# Editing a helical minibinder against a fungal bis(5'-adenosyl)-triphosphatase

The most distinctive residue of this site is a proline, set between a glycine and a phenylalanine in a loop near the target's N terminus. The target is a bis(5'-adenosyl)-triphosphatase from the Leotiomyceta fungi, and a 67-residue minibinder was modelled against that loop and a nearby helix. All the structures and outcomes here came from computation, and none was measured in the lab.

Target sequence: MALIPKKPVYFGPFLVTSQVFFMTSLSFALVNLKPLLPGHVLVSPIRNVPRVSDLTPDEIADLFITVRRVGRMVERVFKSSSLNIAIQDGVDAGQSVPHVHAHIIPRRRGDLDHKGGSDAIYGMLDGDEGDIAKHMWQKMEGRSRTKFPAVDNDSRMPRSDEEMREEAEMLAKEMEKEPLD

Starting binder: MTPTDIEQTKDHLKNAVEWFAPKVGVDRARELALEQVKEVAESPEDAALFIKHVDEQIKKAEKKLAQ

A model of the two together, with the target as the first chain:
Amino acid sequence: MALIPKKPVYFGPFLVTSQVFFMTSLSFALVNLKPLLPGHVLVSPIRNVPRVSDLTPDEIADLFITVRRVGRMVERVFKSSSLNIAIQDGVDAGQSVPHVHAHIIPRRRGDLDHKGGSDAIYGMLDGDEGDIAKHMWQKMEGRSRTKFPAVDNDSRMPRSDEEMREEAEMLAKEMEKEPLD
Amino acid sequence: MTPTDIEQTKDHLKNAVEWFAPKVGVDRARELALEQVKEVAESPEDAALFIKHVDEQIKKAEKKLAQ
Repeated sequence: MALIPKKPVYFGPFLVTSQVFFMTSLSFALVNLKPLLPGHVLVSPIRNVPRVSDLTPDEIADLFITVRRVGRMVERVFKSSSLNIAIQDGVDAGQSVPHVHAHIIPRRRGDLDHKGGSDAIYGMLDGDEGDIAKHMWQKMEGRSRTKFPAVDNDSRMPRSDEEMREEAEMLAKEMEKEPLD
Repeated sequence: MTPTDIEQTKDHLKNAVEWFAPKVGVDRARELALEQVKEVAESPEDAALFIKHVDEQIKKAEKKLAQ
């Protein structure tokens, strides 16, 4: 049985309790500050470990069972036909938050035509748009330093705390509809 | 807060200071960590304990950054 957290939940150095929409005894799922596409969520082990090889067998199993369950949910809710499921395992693979996390990104035909096609997702994930730690750090650091953020042609605005909380609450309800494993 | 919750929070605050300090300097790292203390502390007693812990971690980070 998955539980909505009553205790603090951490993702690397960040407090993310209000972003969590699903939790097991060993893993949690959270909404994204700056999703690459609608429904882009993360699944992470509760224990703060940086590499997949540091996970116990029980943690590995729970993580991927959770990925499968969350994936089914976001594919349904965001009316998609496919998923990218990716782990950047280590700094040189693009890991910016030093805590294992699997990306789940709902995909549809034509979803990135405006960016040159479906394989643009890989550059987006590896680039500034996909740098989760940078976005979360900048939100915390820059909160009172400027009242209007700079926006370039290819950047999306980070979501407010309220927007993230509302999506997390909605996705938590949707998780309750998923079959148990 | 239970003793286990307190230890988990202290460990997290240590990790946060260690991550932030080389990126933004010790003064800003302290501010960021204390914002998290405000969100997680359930009493003034817990907050005081966490502030003390953050200050200990900041002192260590400052020493490490100096060499």

That proline is the target's P13. Its neighbours P8, Y10, F14 and L15 offered a largely nonpolar surface, with K7 at the edge, while the target helix contributed A133, W137, M140 and E141. The binder met this surface with its first two helices. Each design made one edit to the working design, meaning the best one so far, and was compared with it.

## Design 1: V24I

The binder's V24, in helix 1, rested against the target's W137. Lengthening it to isoleucine left predicted affinity about the same. I24 touched the same tryptophan, and the binder's R28 lost a hydrogen bond to the backbone of target M140. The extra carbon apparently found nothing useful to cover, and valine stayed.

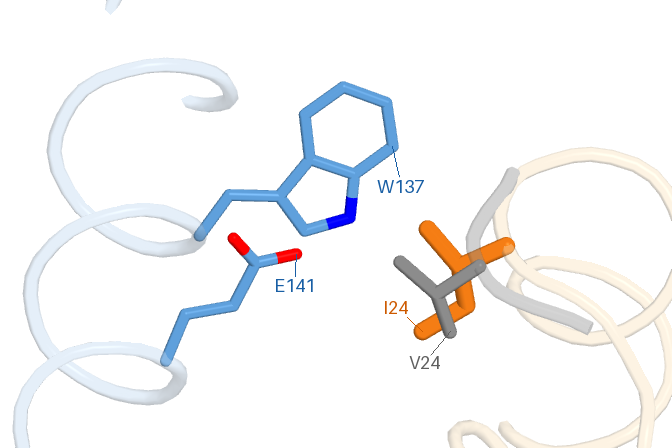
V24I beside target W137 and E141, with the old side chain in gray, the new one in orange and target residues in blue, as in all the close-ups. In every panel, a dashed line is a polar contact in that particular model; the text goes by what most predictions agree on, which may be fewer bonds.

## Design 2: H12F

H12, also in binder helix 1, lay against the target's Y10 and P13. With phenylalanine there, predicted affinity rose, and this became the working design. F12 kept both contacts and reached target F14 as well. A nonpolar ring probably suits these ring-shaped neighbours better than histidine, whose nitrogens are costly to bury without partners. The gain came even though binder R28 and Q36 lost their hydrogen bonds to the target backbone and Q36 eased away from target L15.

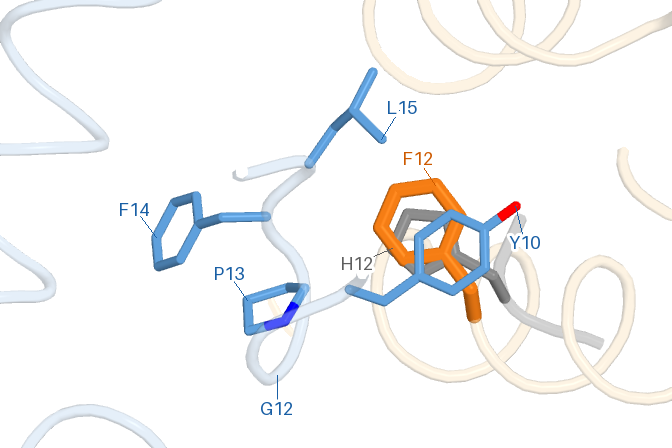
H12F with target Y10, G12, P13, F14 and L15.

## Design 3: F12L

Leucine next replaced the binder's F12, which spanned target Y10, P13 and F14. Predicted affinity fell sharply. L12 reached only Y10, and the losses spread along helix 1: T9 gave up a hydrogen bond to target Y10, D5 its packing against target K7, and A16 its contact with target P13. Being hydrophobic was evidently not enough, and the broad, flat ring may help seat the whole helix. F12 was kept.

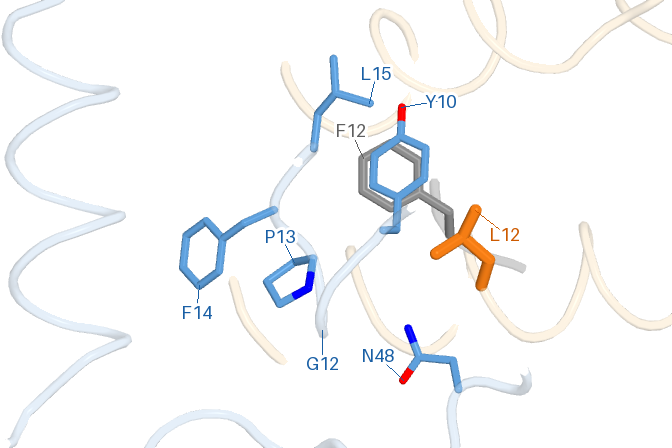
F12L with target Y10, G12, P13, F14, L15 and N48.

## Design 4: A16V

One helical turn along, the binder's A16 touched target P13. Changing it to valine raised predicted affinity, so the working design now carried H12F+A16V. V16 had no new partner and still sat against P13. The likeliest reading is that its added methyl groups filled the space beside the proline more snugly.

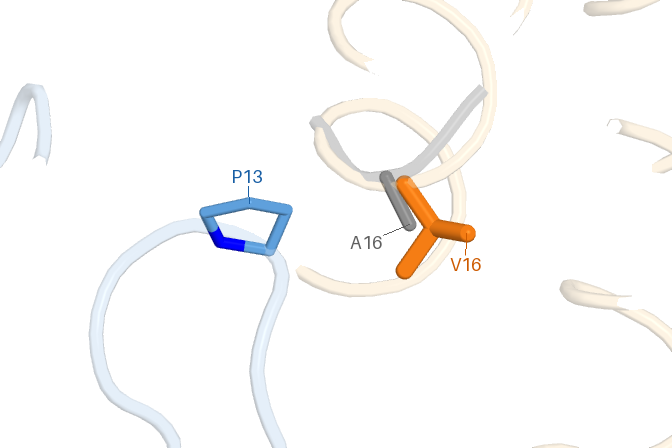
A16V with target P13.

## Design 5: F12R

This edit put arginine in place of the binder's F12, the ring lying across target Y10, P13 and F14. Predicted affinity dropped steeply, and the binder could no longer be placed reliably, so there were no contacts to interpret. A flexible, charged side chain is presumably a poor match for this nonpolar patch. Phenylalanine remained.

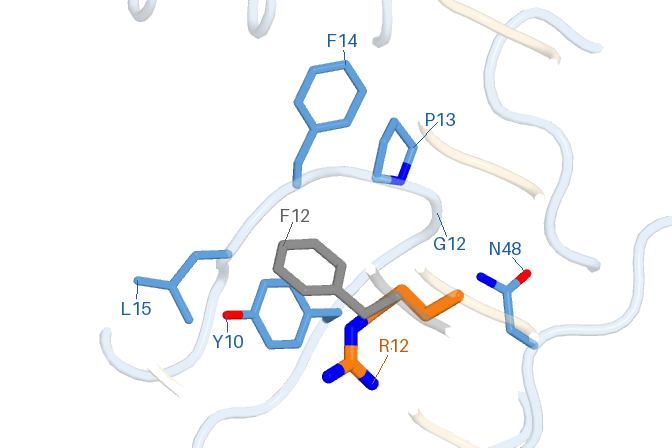
F12R with target Y10, G12, P13, F14, L15 and N48.

## Design 6: Q8L

Q8 in binder helix 1 only grazed the target's Y10 and I46. Swapping in leucine made no real difference to predicted affinity. L8 was just as marginal, although the neighbouring T9 gained some packing against target Y10. This position probably lies too far out for a hydrophobic side chain to pay off, and the edit was dropped.

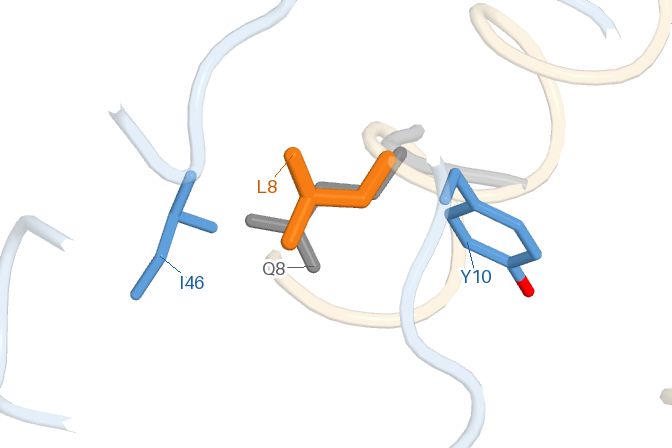
Q8L with target Y10 and I46.

## Design 7: W19F

The binder's W19, in helix 1, bridged the target's loops and helix, touching P13, F14, P98, A133 and W137. Predicted affinity held roughly steady when it became phenylalanine. F19 retained P13, P98 and A133 but let go of F14 and W137, while the binder's F20 picked up P13. That adjustment may have offset the smaller ring. With nothing gained, tryptophan stayed.

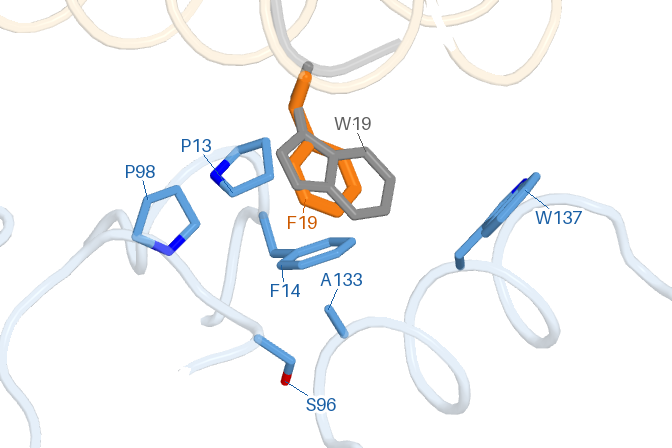
W19F with target P13, F14, S96, P98, A133 and W137.

## Design 8: F20H

Next door, the binder's F20 sat against W137 and M140 on the target helix. Histidine at this position brought a large fall in predicted affinity, and the edit was discarded.

The new contacts looked respectable: H20 kept both partners and added a hydrogen bond to W137, and binder L32 and Q36 came against target M140. However, binder W19 lost target F14 and W137. Since design 7 tolerated that same loss, the likelier cost was burying a polar ring among nonpolar side chains, which the hydrogen bond did not repay.

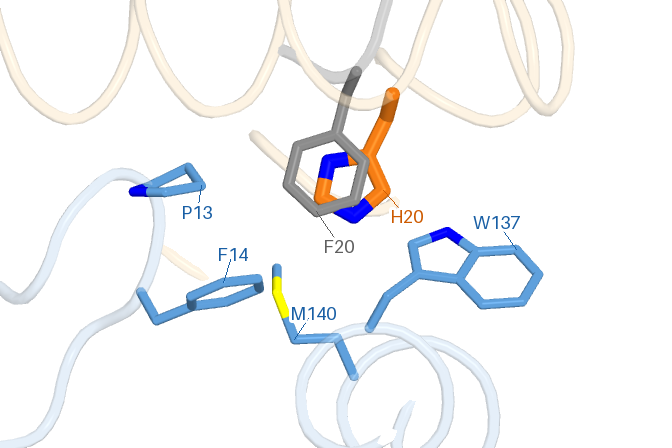
F20H with target P13, F14, W137 and M140.

## Design 9: V16I

Isoleucine added one carbon to the binder's V16, which was nestled against target P13. Predicted affinity fell a long way, and no trustworthy binding arrangement emerged. Valine may already fill the available room, with a longer branched side chain crowding the proline, though there was no dependable structure to confirm this. V16 was retained.

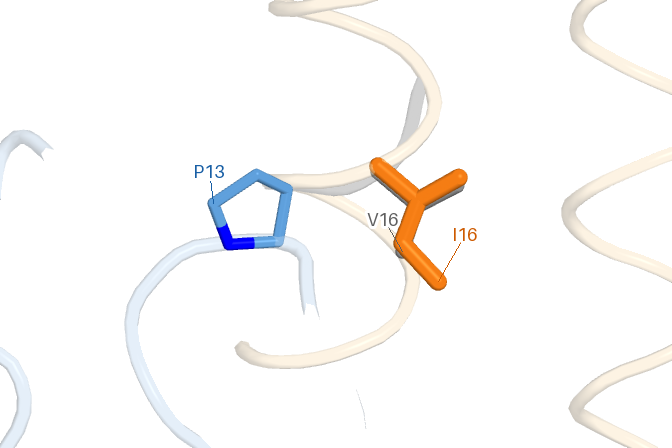
V16I laid onto the earlier design's pose, with target P13.

## Design 10: T4R

T4, near the start of binder helix 1, had no consistent contact with the target. Arginine left predicted affinity essentially unchanged. R4 found no lasting partner either, as one might expect of a position facing solvent, and it was not carried forward.

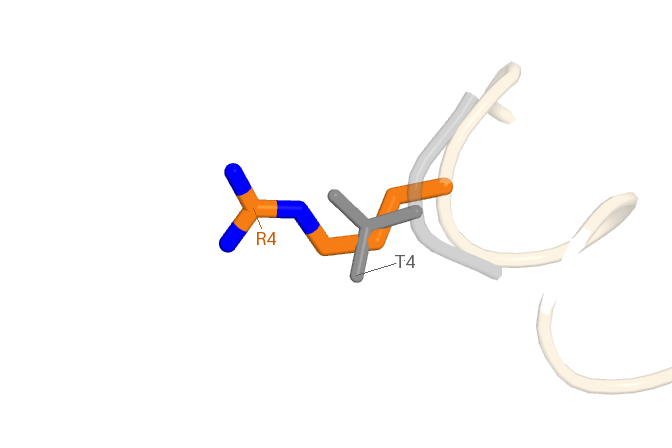
T4R, with no target residue close enough to be drawn.

## Design 11: R28E

In binder helix 2, R28 formed a salt bridge with the target's E141. After the charge was reversed, predicted affinity was much as before. E28 sat near the like charge of E141, but it also leaned against target R145 and formed a salt bridge with it. With both charges on offer at this edge, one pairing seems to have stood in for the other. The working design kept arginine.

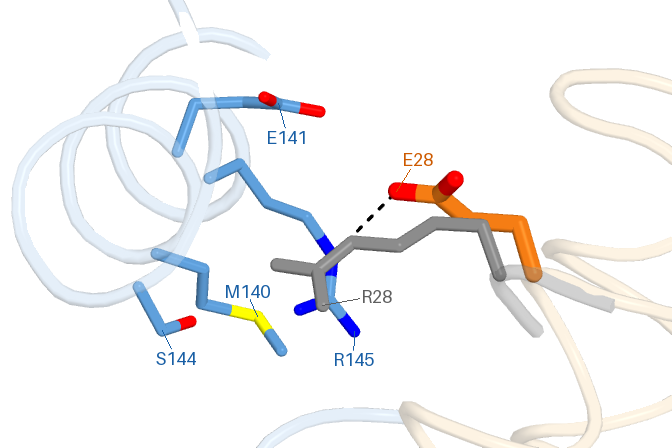
R28E with target M140, E141, S144 and R145.

## Design 12: V40L

The binder's V40, further along helix 2, fitted against target P8, Y10 and L15. Predicted affinity fell with leucine in its place. L40 still touched P8 and Y10 but missed L15 despite being larger. Leucine branches farther from the backbone, which may put its bulk in the wrong place for this shallow patch. Valine stayed.

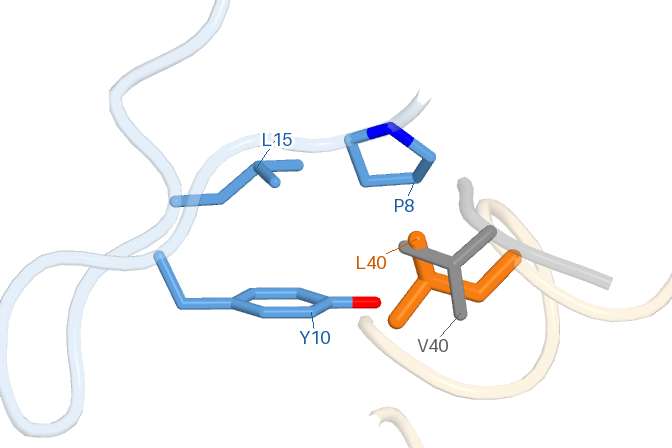
V40L with target P8, Y10 and L15.

## Design 13: Q36W

Q36 in binder helix 2 now only brushed the target's L15 and M140. Tryptophan there lowered predicted affinity substantially. W36 did press against both residues, but binder W19 lost target F14 and binder E39 lost target L15. The bulky ring may have made its own contacts by propping the rest of the interface apart. The edit was set aside.

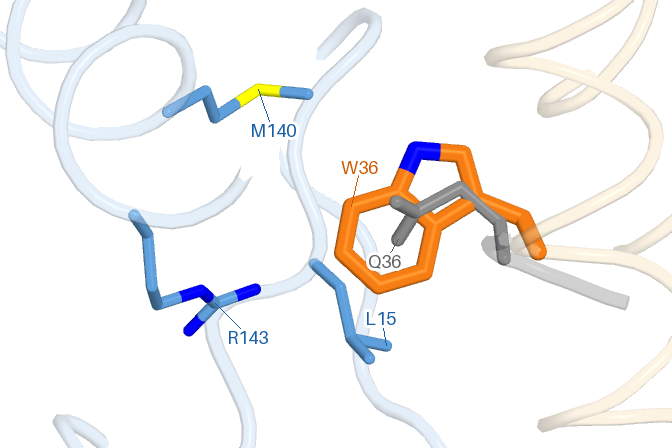
Q36W with target L15, M140 and R143.

## Design 14: V16H

Here histidine replaced the binder's V16, the side chain resting on target P13. Predicted affinity went down, and valine was kept. H16 made only glancing contact with target P13 and M140, which suggests that a larger, polar ring cannot settle against the proline. The contacts do not explain why it cost less than isoleucine, but both results fit a spot that prefers a compact, nonpolar residue.

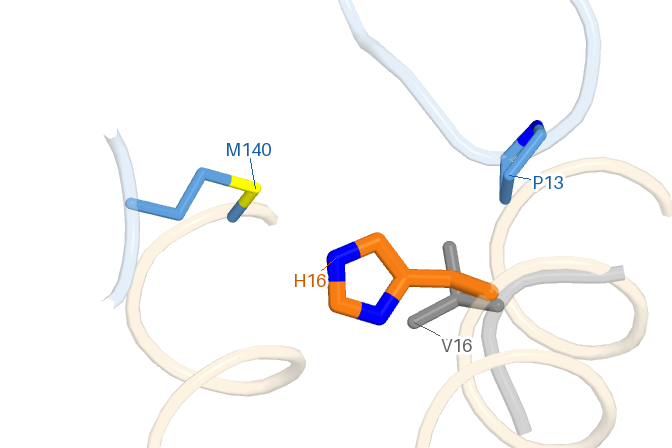
V16H with target P13 and M140.

## Design 15: V40T

Threonine kept the shape of the binder's V40, which touched target P8, Y10 and L15, while trading a methyl for a hydroxyl. The fall in predicted affinity was large. T40 held on to Y10 alone. Because the size hardly changed, polarity is the probable cause. Together with design 12, this suggests that the patch needs both valine's shape and its nonpolar surface, and V40 remained.

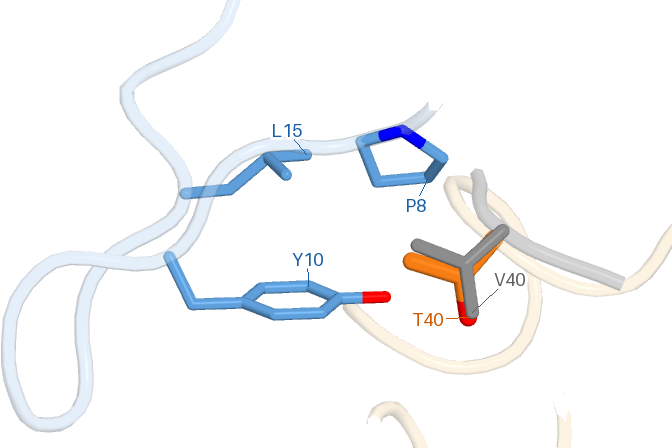
V40T with target P8, Y10 and L15.

## Design 16: T9W

T9 in binder helix 1 made a hydrogen bond to the target's Y10. With tryptophan substituted, predicted affinity plunged, and the complex had no reliable modelled arrangement. The edit removed the hydroxyl and added a great deal of bulk, so either a lost bond or a clash could be responsible. Threonine was kept.

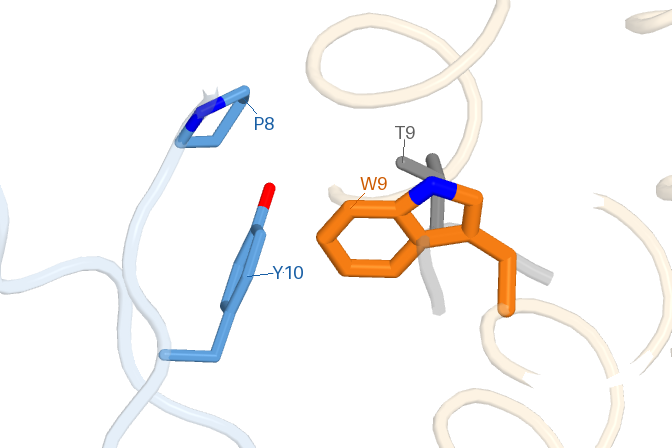
T9W with target P8 and Y10.

## Design 17: D5Y

The binder's D5, early in helix 1, lay against target K7 and formed a salt bridge with it. Tyrosine caused predicted affinity to fall. Y5 made no persistent contact with the target, so the charge pair was apparently lost with nothing to replace it. Aspartate stayed.

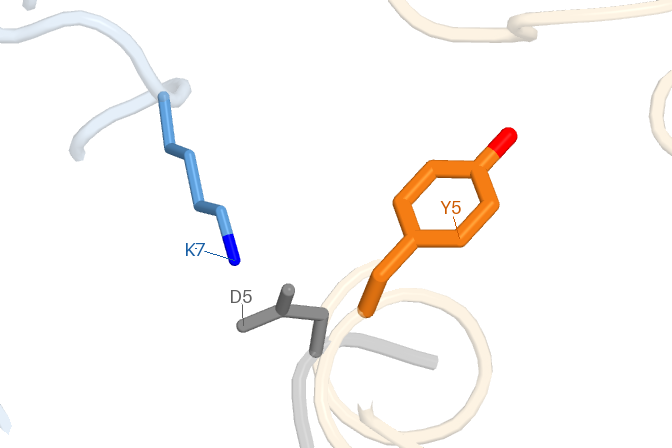
D5Y with target K7.

## The best design and what this target wants

The best was design 4, carrying H12F+A16V. Its predicted affinity was far above that of the starting binder, and its interface was modelled with confidence.

Final binder: MTPTDIEQTKDFLKNVVEWFAPKVGVDRARELALEQVKEVAESPEDAALFIKHVDEQIKKAEKKLAQ

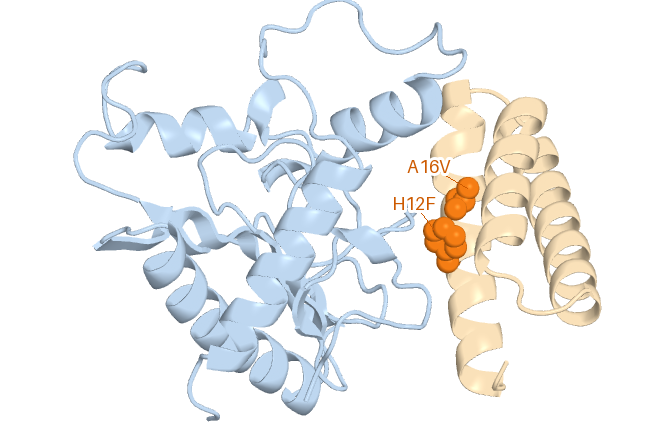
The whole final complex, with the target in pale blue, the binder in pale orange and the side chains that differ from the start as orange spheres.

The predictions favor a closely fitted nonpolar surface around the target's P13 loop. On the binder, that means phenylalanine at 12 across target Y10, P13 and F14, and valine at 16 against P13. It also means a nonpolar ring at 20 against target W137 and M140, and valine at 40 against target P8, Y10 and L15. At binder position 19, tryptophan and phenylalanine served about equally well.

At the rim, the predictions favor keeping binder D5 paired with target K7 and binder T9 hydrogen-bonded to target Y10. Binder positions 4, 8, 24 and 28 tolerated the edits tried but gained nothing from them.

The things to avoid, by these predictions, are polar side chains at binder positions 12, 16, 20 and 40, leucine in place of the ring at 12, anything larger than valine at 16 or 40, and tryptophan at 9 or 36.